Q: What is the starting design, and how does it sit on its target?

A: It is a 63-residue minibinder against the glycine cleavage system H protein from Alphaproteobacteria.

Target: MPEDAANTTGQARDPDGTGRQNGNRTMKFTEEHEWLFAEGDIVTVGITTHAAEQLGDVVFVELPEVGDEVAKDDEIVVIESVKAASDILAPLDGEVVEVNEALTDEPGKVNDDPQGDAWFFKLKVSDMSPMEDYMDEAGYKDFIG

Starting binder: SEKEKEELIKELEKAIDQMIEFTERFIEAFEQGEVDEKEVKRFIKIVEKLQEKIFELIKALAQ

Predicted structure:
């Protein structure tokens, strides 16, 4: 049985069945409209297109610092838009290993490509088990209607 | 160059509109008693960044 849980949303999109473990790649979504991309022990975090649309024009992003140790549900990113303020909460315990500094200089990138170039930070995570509780893409689409 | 100036004018208009709309949101929150010290500090940072962007666009237009 393939362990491509992220591809389960795409209905087992690796039919070649190479049988090799190519690293664990998992895409999950939170009820706070964050997307989470796990590859190995690294989780990349951003916000969905839905969230970016709800925020409107983003004018300010405050990112954590590389090396910060965070606990699940810590407030670690501040996003300010013309319409609202929002926070990103840490989805898992971990260490911040990379931040997307372009967002502090060009916050509008959050609106331009939220699920691509506008990722916010990457966590190094030792316990991935909370990822199992987050939604896959189909569940998220049902959640937002 | 004329096309570049038209694009700069559009960017300037957008930056000014963003400043106005963001300031209106802050004023509304302030009137509702929803502004604390952290929010004031963020407001100042954001206004400073928008102001810098507006000044740079004006300088570019003045060539």
């Amino acid at each position: 049985m393939p362990e491509d849980a992220a591809n389960t949303t795409g209905q087992a999109r690796d039919p070649d069945g190479t049988g090799r473990q190519n690293g664990n790649r998992t895409m999950k979504f939170t009820e706070e409209h964050e997307w989470l991309f796990a590859e190995g022990d690294i989780v990349t975090v951003g916000i969905t297109t839905h969230a970016a649309e709800q925020l409107g024009d983003v004018v300010f992003v405050e990112l954590p610092e590389v090396g910060d140790e965070v606990a699940k549900d810590d407030e670690i990113v501040v996003i300010e838009s013309v319409k609202a303020a929002s926070d990103i909460l840490a989805p898992l315990d971990g260490e911040v290993v990379e931040v997307n500094e372009a967002l502090t200089d060009e916050p509008g990138k959050v609106n331009d490509d939220p699920q691509g170039d506008a990722w916010f930070f990457k966590l190094k995570v030792s316990d991935m088990s909370p990822m199992e509780d987050y939604m896959d893409e189909a569940g998220y689409k049902d959640f937002i209607g | 160059s004329e096309k570049e100036k038209e694009e700069l004018i559009k960017e300037l208009e957008k930056a000014i509109d963003q400043m106005i709309e963001f300031t209106e949101r802050f004023i509304e929150a302030f009137e509702q008693g929803e502004v604390d010290e952290k929010e004031v500090k963020r407001f100042i940072k954001i206004v400073e960044k928008l102001q810098e962007k507006i000044f740079e666009l004006i300088k570019a237009l003045a060539q």

All structures and binding effects here are computed from a model's assessment of the interface, not measured.

On the binder's first helix, Q18, E21 and F22 cover the target's V59 and V82. Binder R25 forms a salt bridge with target E80, hydrogen-bonds to the S81 backbone and lies along K83 and A84. On the second helix, R42, K45 and I46 gather around target F60, R42 also pairs with E80, and K49 hydrogen-bonds to the backbone of target T104.

Q: What does the binder swap R25Y do?

A: This candidate is predicted to bind worse than the start. The model cannot place it reliably, so its contacts are unknown. Tyrosine lacks arginine's positive charge, and losing the salt bridge to target E80 is a likely cost.

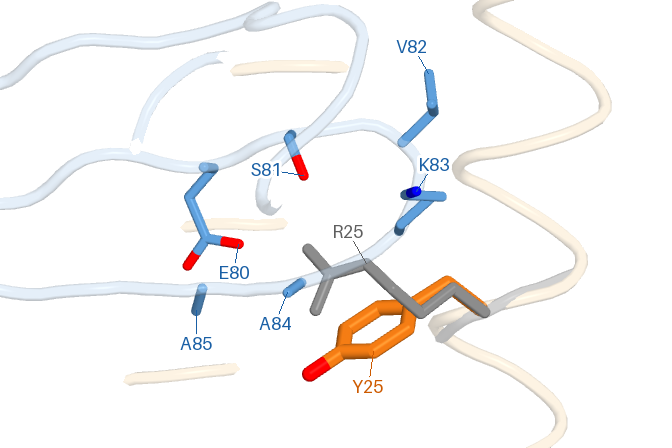
R25Y is overlaid on the earlier pose beside target E80 to A85, with the old side chain gray, the new one orange and target residues blue. The close-ups each come from a single predicted structure, whose polar contacts are dashed; a bond that most other predictions lack is treated as absent in the text.

Q: What about F22N, on the same helix?

A: The modelled interaction gets weaker, and no dependable pose emerges. Phenylalanine rests against target V59, and a small, polar asparagine probably cannot fill that space.

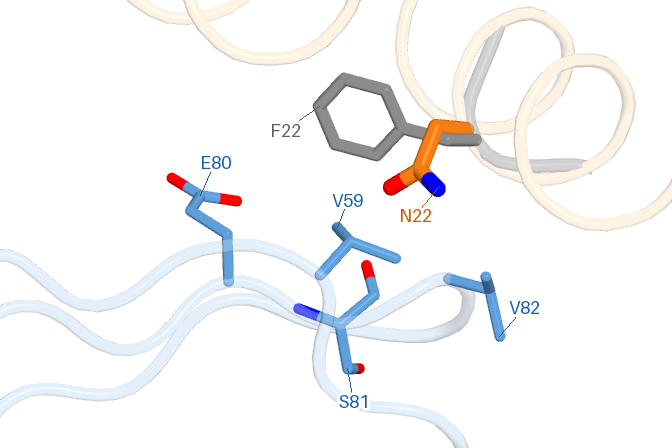
F22N is superimposed on the earlier pose near target V59, E80, S81 and V82.

Q: And R25F?

A: It is expected to be a weaker binder, with an uncertain position on the target. Phenylalanine's side chain can supply neither the charge for target E80 nor the hydrogen bond to the S81 backbone, which may explain the loss.

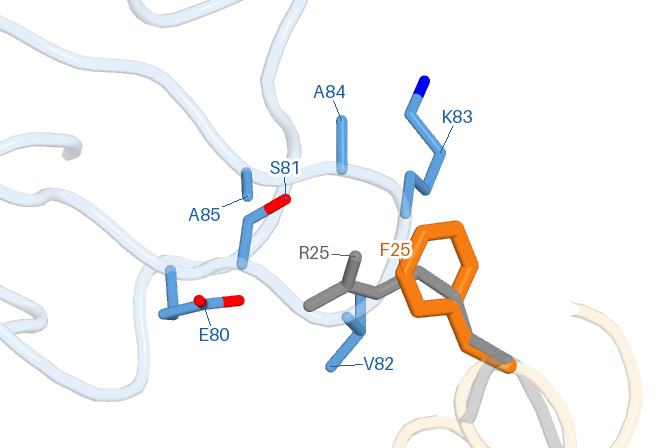
R25F is laid onto the earlier pose alongside target E80 to A85.

Q: How does E21Y fare?

A: Predicted binding is worse. The original glutamate simply leans on target V82, and the candidate has no trustworthy pose, so the contacts leave this unexplained.

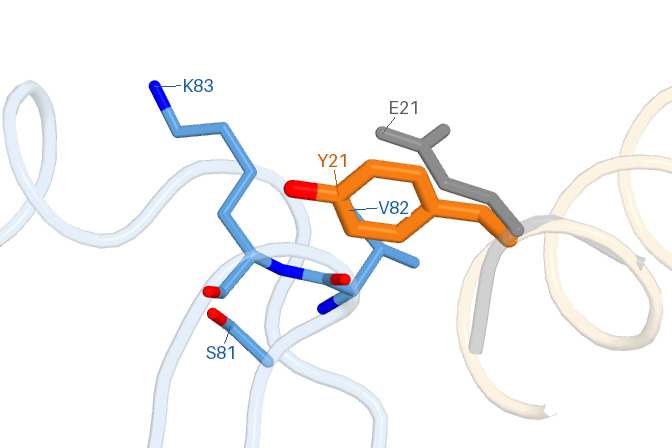
E21Y is overlaid on the earlier pose by target S81, V82 and K83.

Q: What happens with I46V, on the second helix?

A: The modelled interaction gets stronger, making this the best design so far. Isoleucine touches target V59, F60 and E80; valine, a carbon smaller, keeps F60 and E80, while binder L50 takes up V59. Binder R25 adds a hydrogen bond to the target's A84 backbone, and K49 forms a salt bridge with target D105. Binder F22 leaves V59 and lies against E80, and R42 leaves F60. The smaller side chain may let the helices settle more favorably.

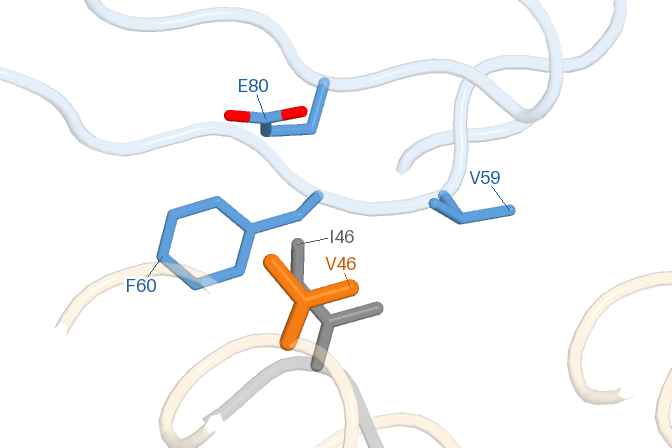
I46V is shown with target V59, F60 and E80.

Q: With V46 carried forward, what does E21L do?

A: It is predicted to bind much worse. Leucine might seem a natural partner for target V82, which the glutamate touches, yet the model finds no convincing placement. The contacts offer no reason.

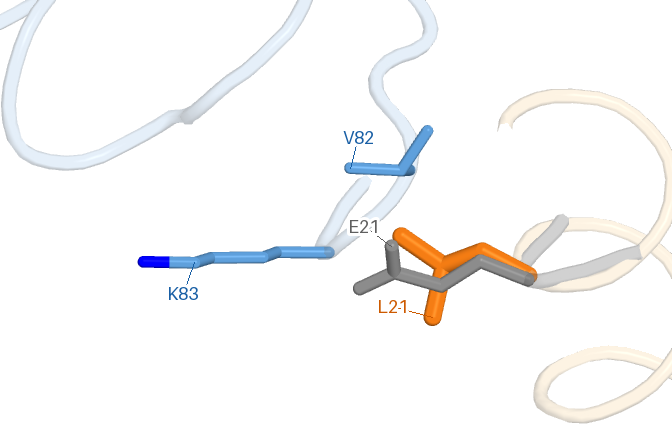
E21L is superimposed on the earlier pose next to target V82 and K83.

Q: What about E21D together with R42K?

A: The modelled interaction gets far weaker, and the pose is uncertain. Both swaps keep their charge but shorten the reach, which could disturb E21's contact with target V82 or R42's with V78 and E80. Their effects cannot be separated.

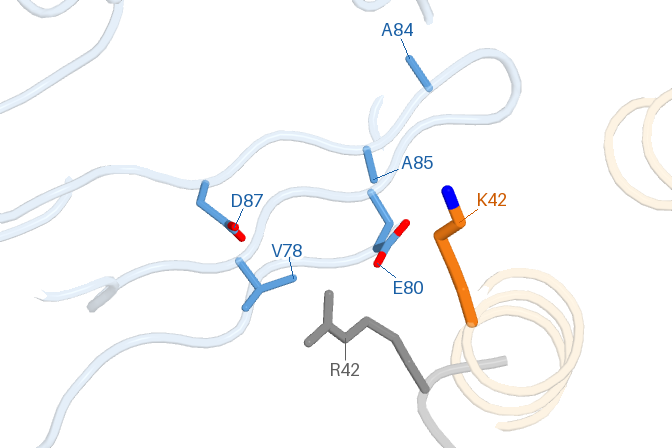
R42K is shown with target V78, E80, A84, A85 and D87.

Q: And R25K with R42E?

A: This candidate is expected to be a far weaker binder, and its placement is unresolved. Both arginines pair with target E80. Lysine at 25 has fewer hydrogen-bond donors for the target backbone, and glutamate at 42 could repel E80. Either may contribute.

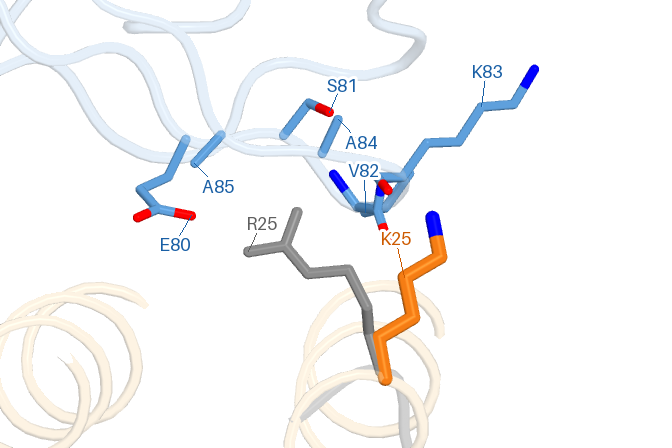
R25K is laid onto the earlier pose beside target E80 to A85.

Q: What comes of F22R?

A: It is predicted to bind worse than the best design so far, without a reliable pose. Binder F22 now lies against target E80, so a positive charge looks attractive, but a flexible arginine may be a poor substitute for the ring's packing.

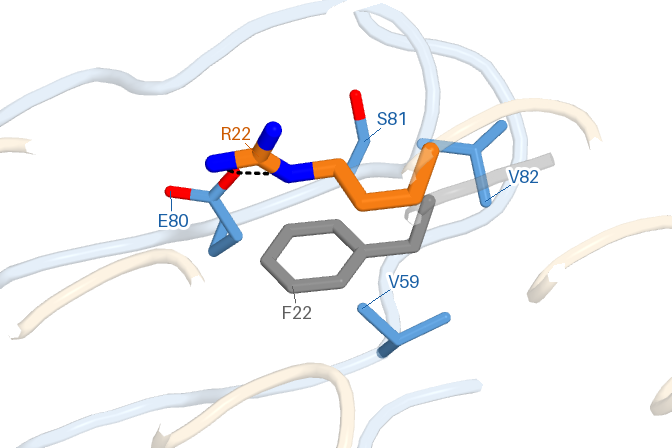
F22R appears with target V59, E80, S81 and V82.

Q: How does F22N behave now that V46 is present?

A: The modelled interaction becomes much weaker, and the binder's position is again unclear. Asparagine can form hydrogen bonds, but it is probably too short to replace the ring against target E80.

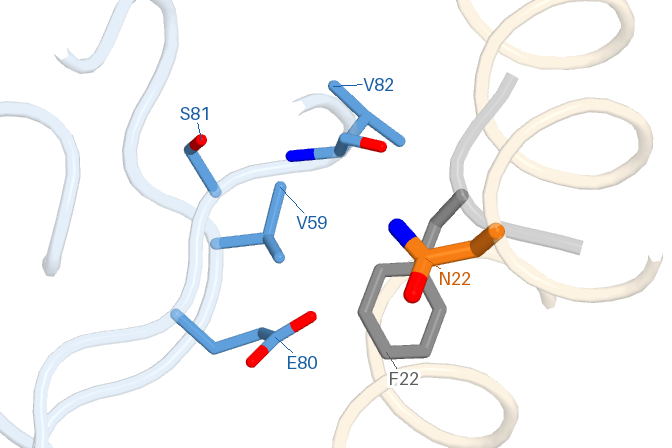
F22N is drawn among target V59, E80, S81 and V82.

Q: What about R42H combined with K45R?

A: Predicted binding is far worse, with no credible pose. Histidine is shorter than arginine and mostly uncharged, so it would probably give up the salt bridge to target E80. Binder K45 rests on target F60 and pairs with E62, and a bulkier arginine might fit differently. Neither swap can be singled out.

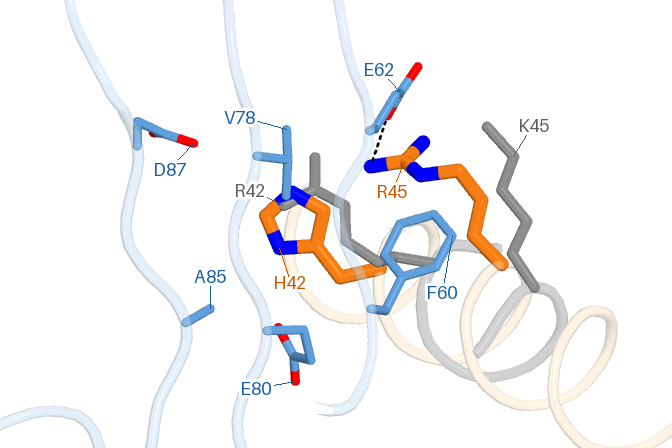
R42H and K45R are shown with target F60, E62, V78, E80, A85 and D87.

Q: And R25Y in the V46 design?

A: It is expected to be a weaker binder, and the model cannot settle on a placement. Here R25 engages target E80 and the backbones of S81 and A84, a network that tyrosine is unlikely to reproduce.

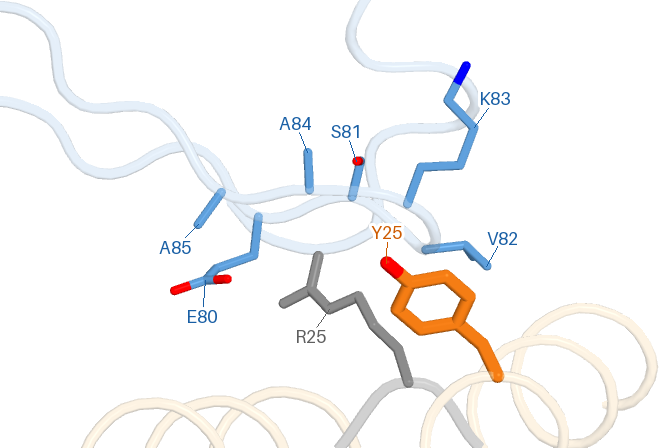
R25Y appears beside target E80 to A85.

Q: What does F22Y do?

A: This candidate is predicted to bind much better and becomes the best design so far. Tyrosine keeps the ring against target E80, and its hydroxyl adds a hydrogen bond to that residue. Packing and a well-placed donor together seem to be what counts, since asparagine and arginine offer donors without the ring.

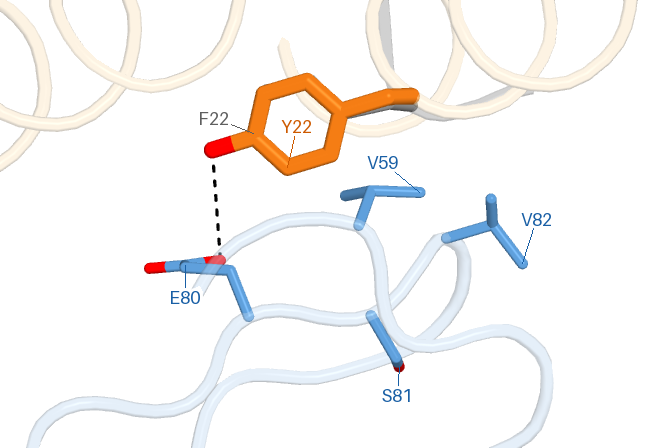
F22Y is shown with target V59, E80, S81 and V82.

Q: With Y22 kept, how do Q18D and R25Y fare together?

A: The modelled interaction gets far weaker. Binder Q18 hydrogen-bonds to target D57; aspartate still touches V59 and V82 but puts a like charge beside D57. Y25 keeps contact with target K83 and A84 and hydrogen-bonds to the A85 backbone, but loses the E80 salt bridge and the backbone bonds to S81 and A84. A new salt bridge from binder K14 to D57 evidently does not compensate. Both swaps may contribute.

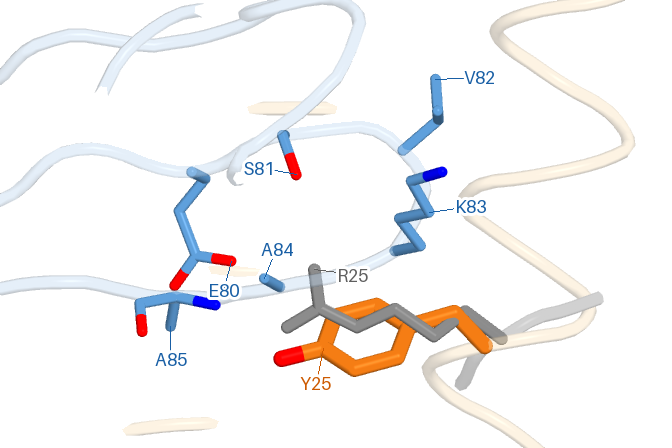
R25Y is drawn next to target E80 to A85.

Q: What about R42M with K49F?

A: The pair is expected to make a stronger binder and is now the best design so far. M42 gives up arginine's salt bridge to target E80 and its contact with V78, lying against F60 and E80 instead. F49 drops lysine's salt bridge to target D105, stays on F60 and reaches P107. More nonpolar packing around F60 plausibly outweighs the lost charge pairs, though neither swap can take the credit alone.

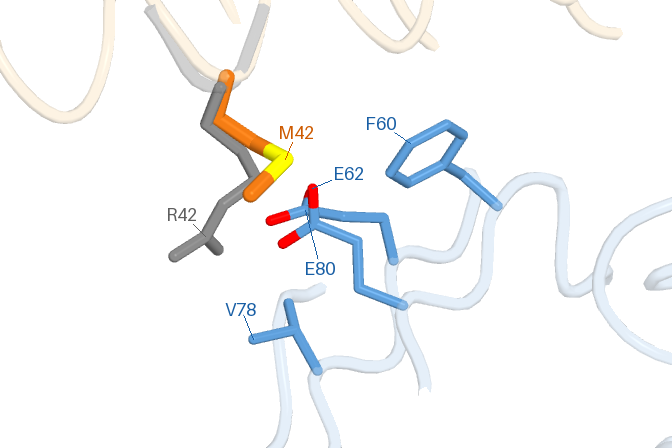
R42M is shown with target F60, E62, V78 and E80.

Q: Keeping M42 and F49, what does D36G do?

A: Predicted binding is about the same, and the swap is not kept. Position 36 is in the binder's loop, where neither aspartate nor glycine makes lasting contact with the target.

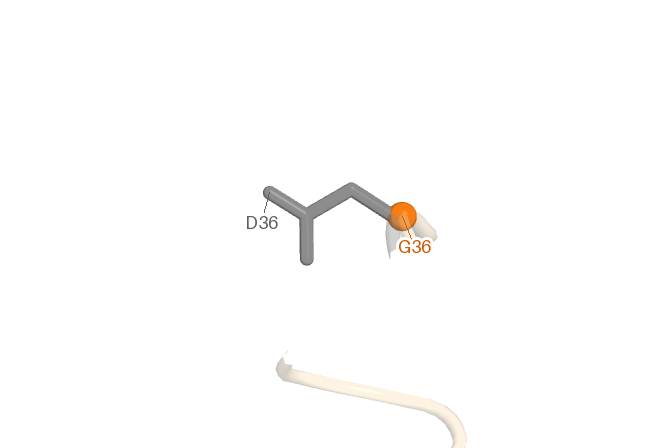
D36G is shown with no target residue close enough to draw.

Q: And Y22W?

A: It is predicted to bind far worse. Tryptophan still lies against target E80, but the hydrogen bond disappears. That supports a role for tyrosine's hydroxyl, although the extra bulk may matter too.

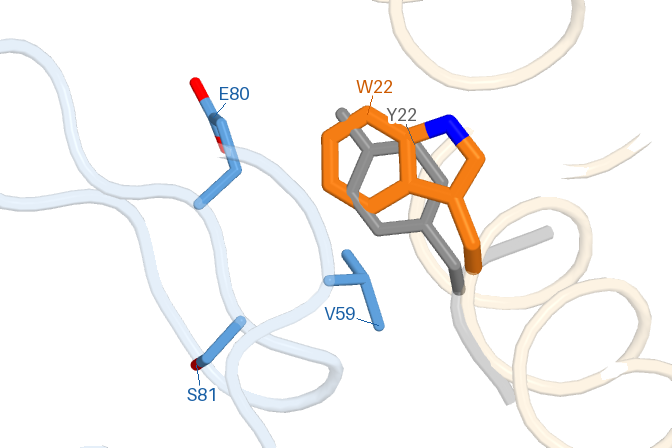
Y22W appears with target V59, E80 and S81.

Q: What happens with F49M?

A: The modelled interaction weakens sharply. Methionine touches the same target residues, F60 and P107, and binder Q18 and V46 even gain contacts with target D57 and V59, respectively. Contacts alone do not explain the drop; a flat, rigid ring may fit F60 and P107 better than a flexible chain.

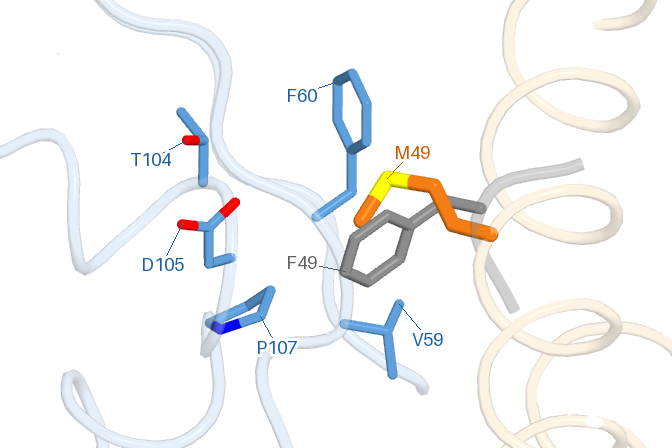
F49M is drawn with target V59, F60, T104, D105 and P107.

Q: How about E28R?

A: The modelled interaction is essentially unchanged, so E28 stays. This position on the binder's first helix has no persistent target contact with either charge.

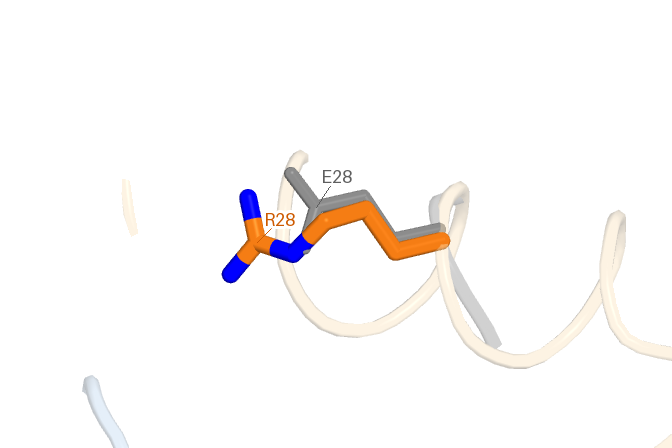
E28R is shown with no target residue near enough to include.

Q: Which design is best overall?

A: The one carrying F22Y, R42M, I46V and K49F. It is predicted to bind far better than the start, and its interface is modelled with confidence.

Final binder: SEKEKEELIKELEKAIDQMIEYTERFIEAFEQGEVDEKEVKMFIKVVEFLQEKIFELIKALAQ

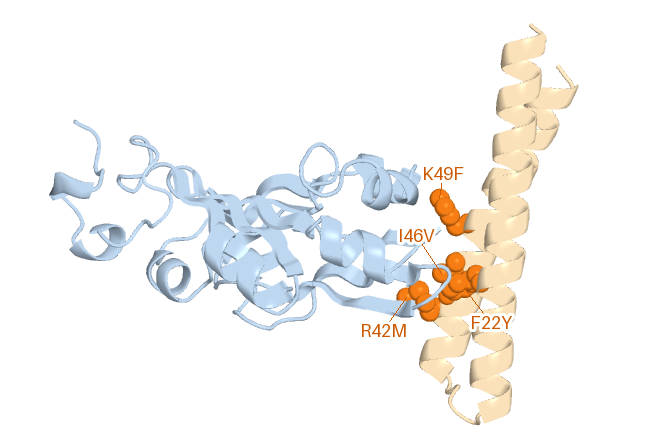
The whole final complex has the target in pale blue, the binder in pale orange and the side chains that differ from the start as orange spheres.

Q: What does this target want from a binder?

A: The predictions favor polar partners for target E80 next to nonpolar cover for F60. On the binder's first helix, that means tyrosine at 22, to pack and hydrogen-bond against E80, and arginine at 25, to pair with E80 and grip the S81 and A84 backbone. Q18 covers target V59 and V82, and position 21, also on V82, does best as glutamate.

On the second helix, they favor a compact valine at 46 and methionine at 42 together with phenylalanine at 49, all against target F60, with the ring also reaching P107. Binder K45 rests on F60 and pairs with target E62, while L50 covers V59.

The predictions argue against aromatics at 25, tyrosine or leucine at 21, asparagine, arginine or tryptophan at 22, and methionine at 49. Acidic residues facing target D57 or E80 also look unfavorable, though that evidence comes only from paired swaps. The swaps at 28 and 36, away from the interface, make little predicted difference.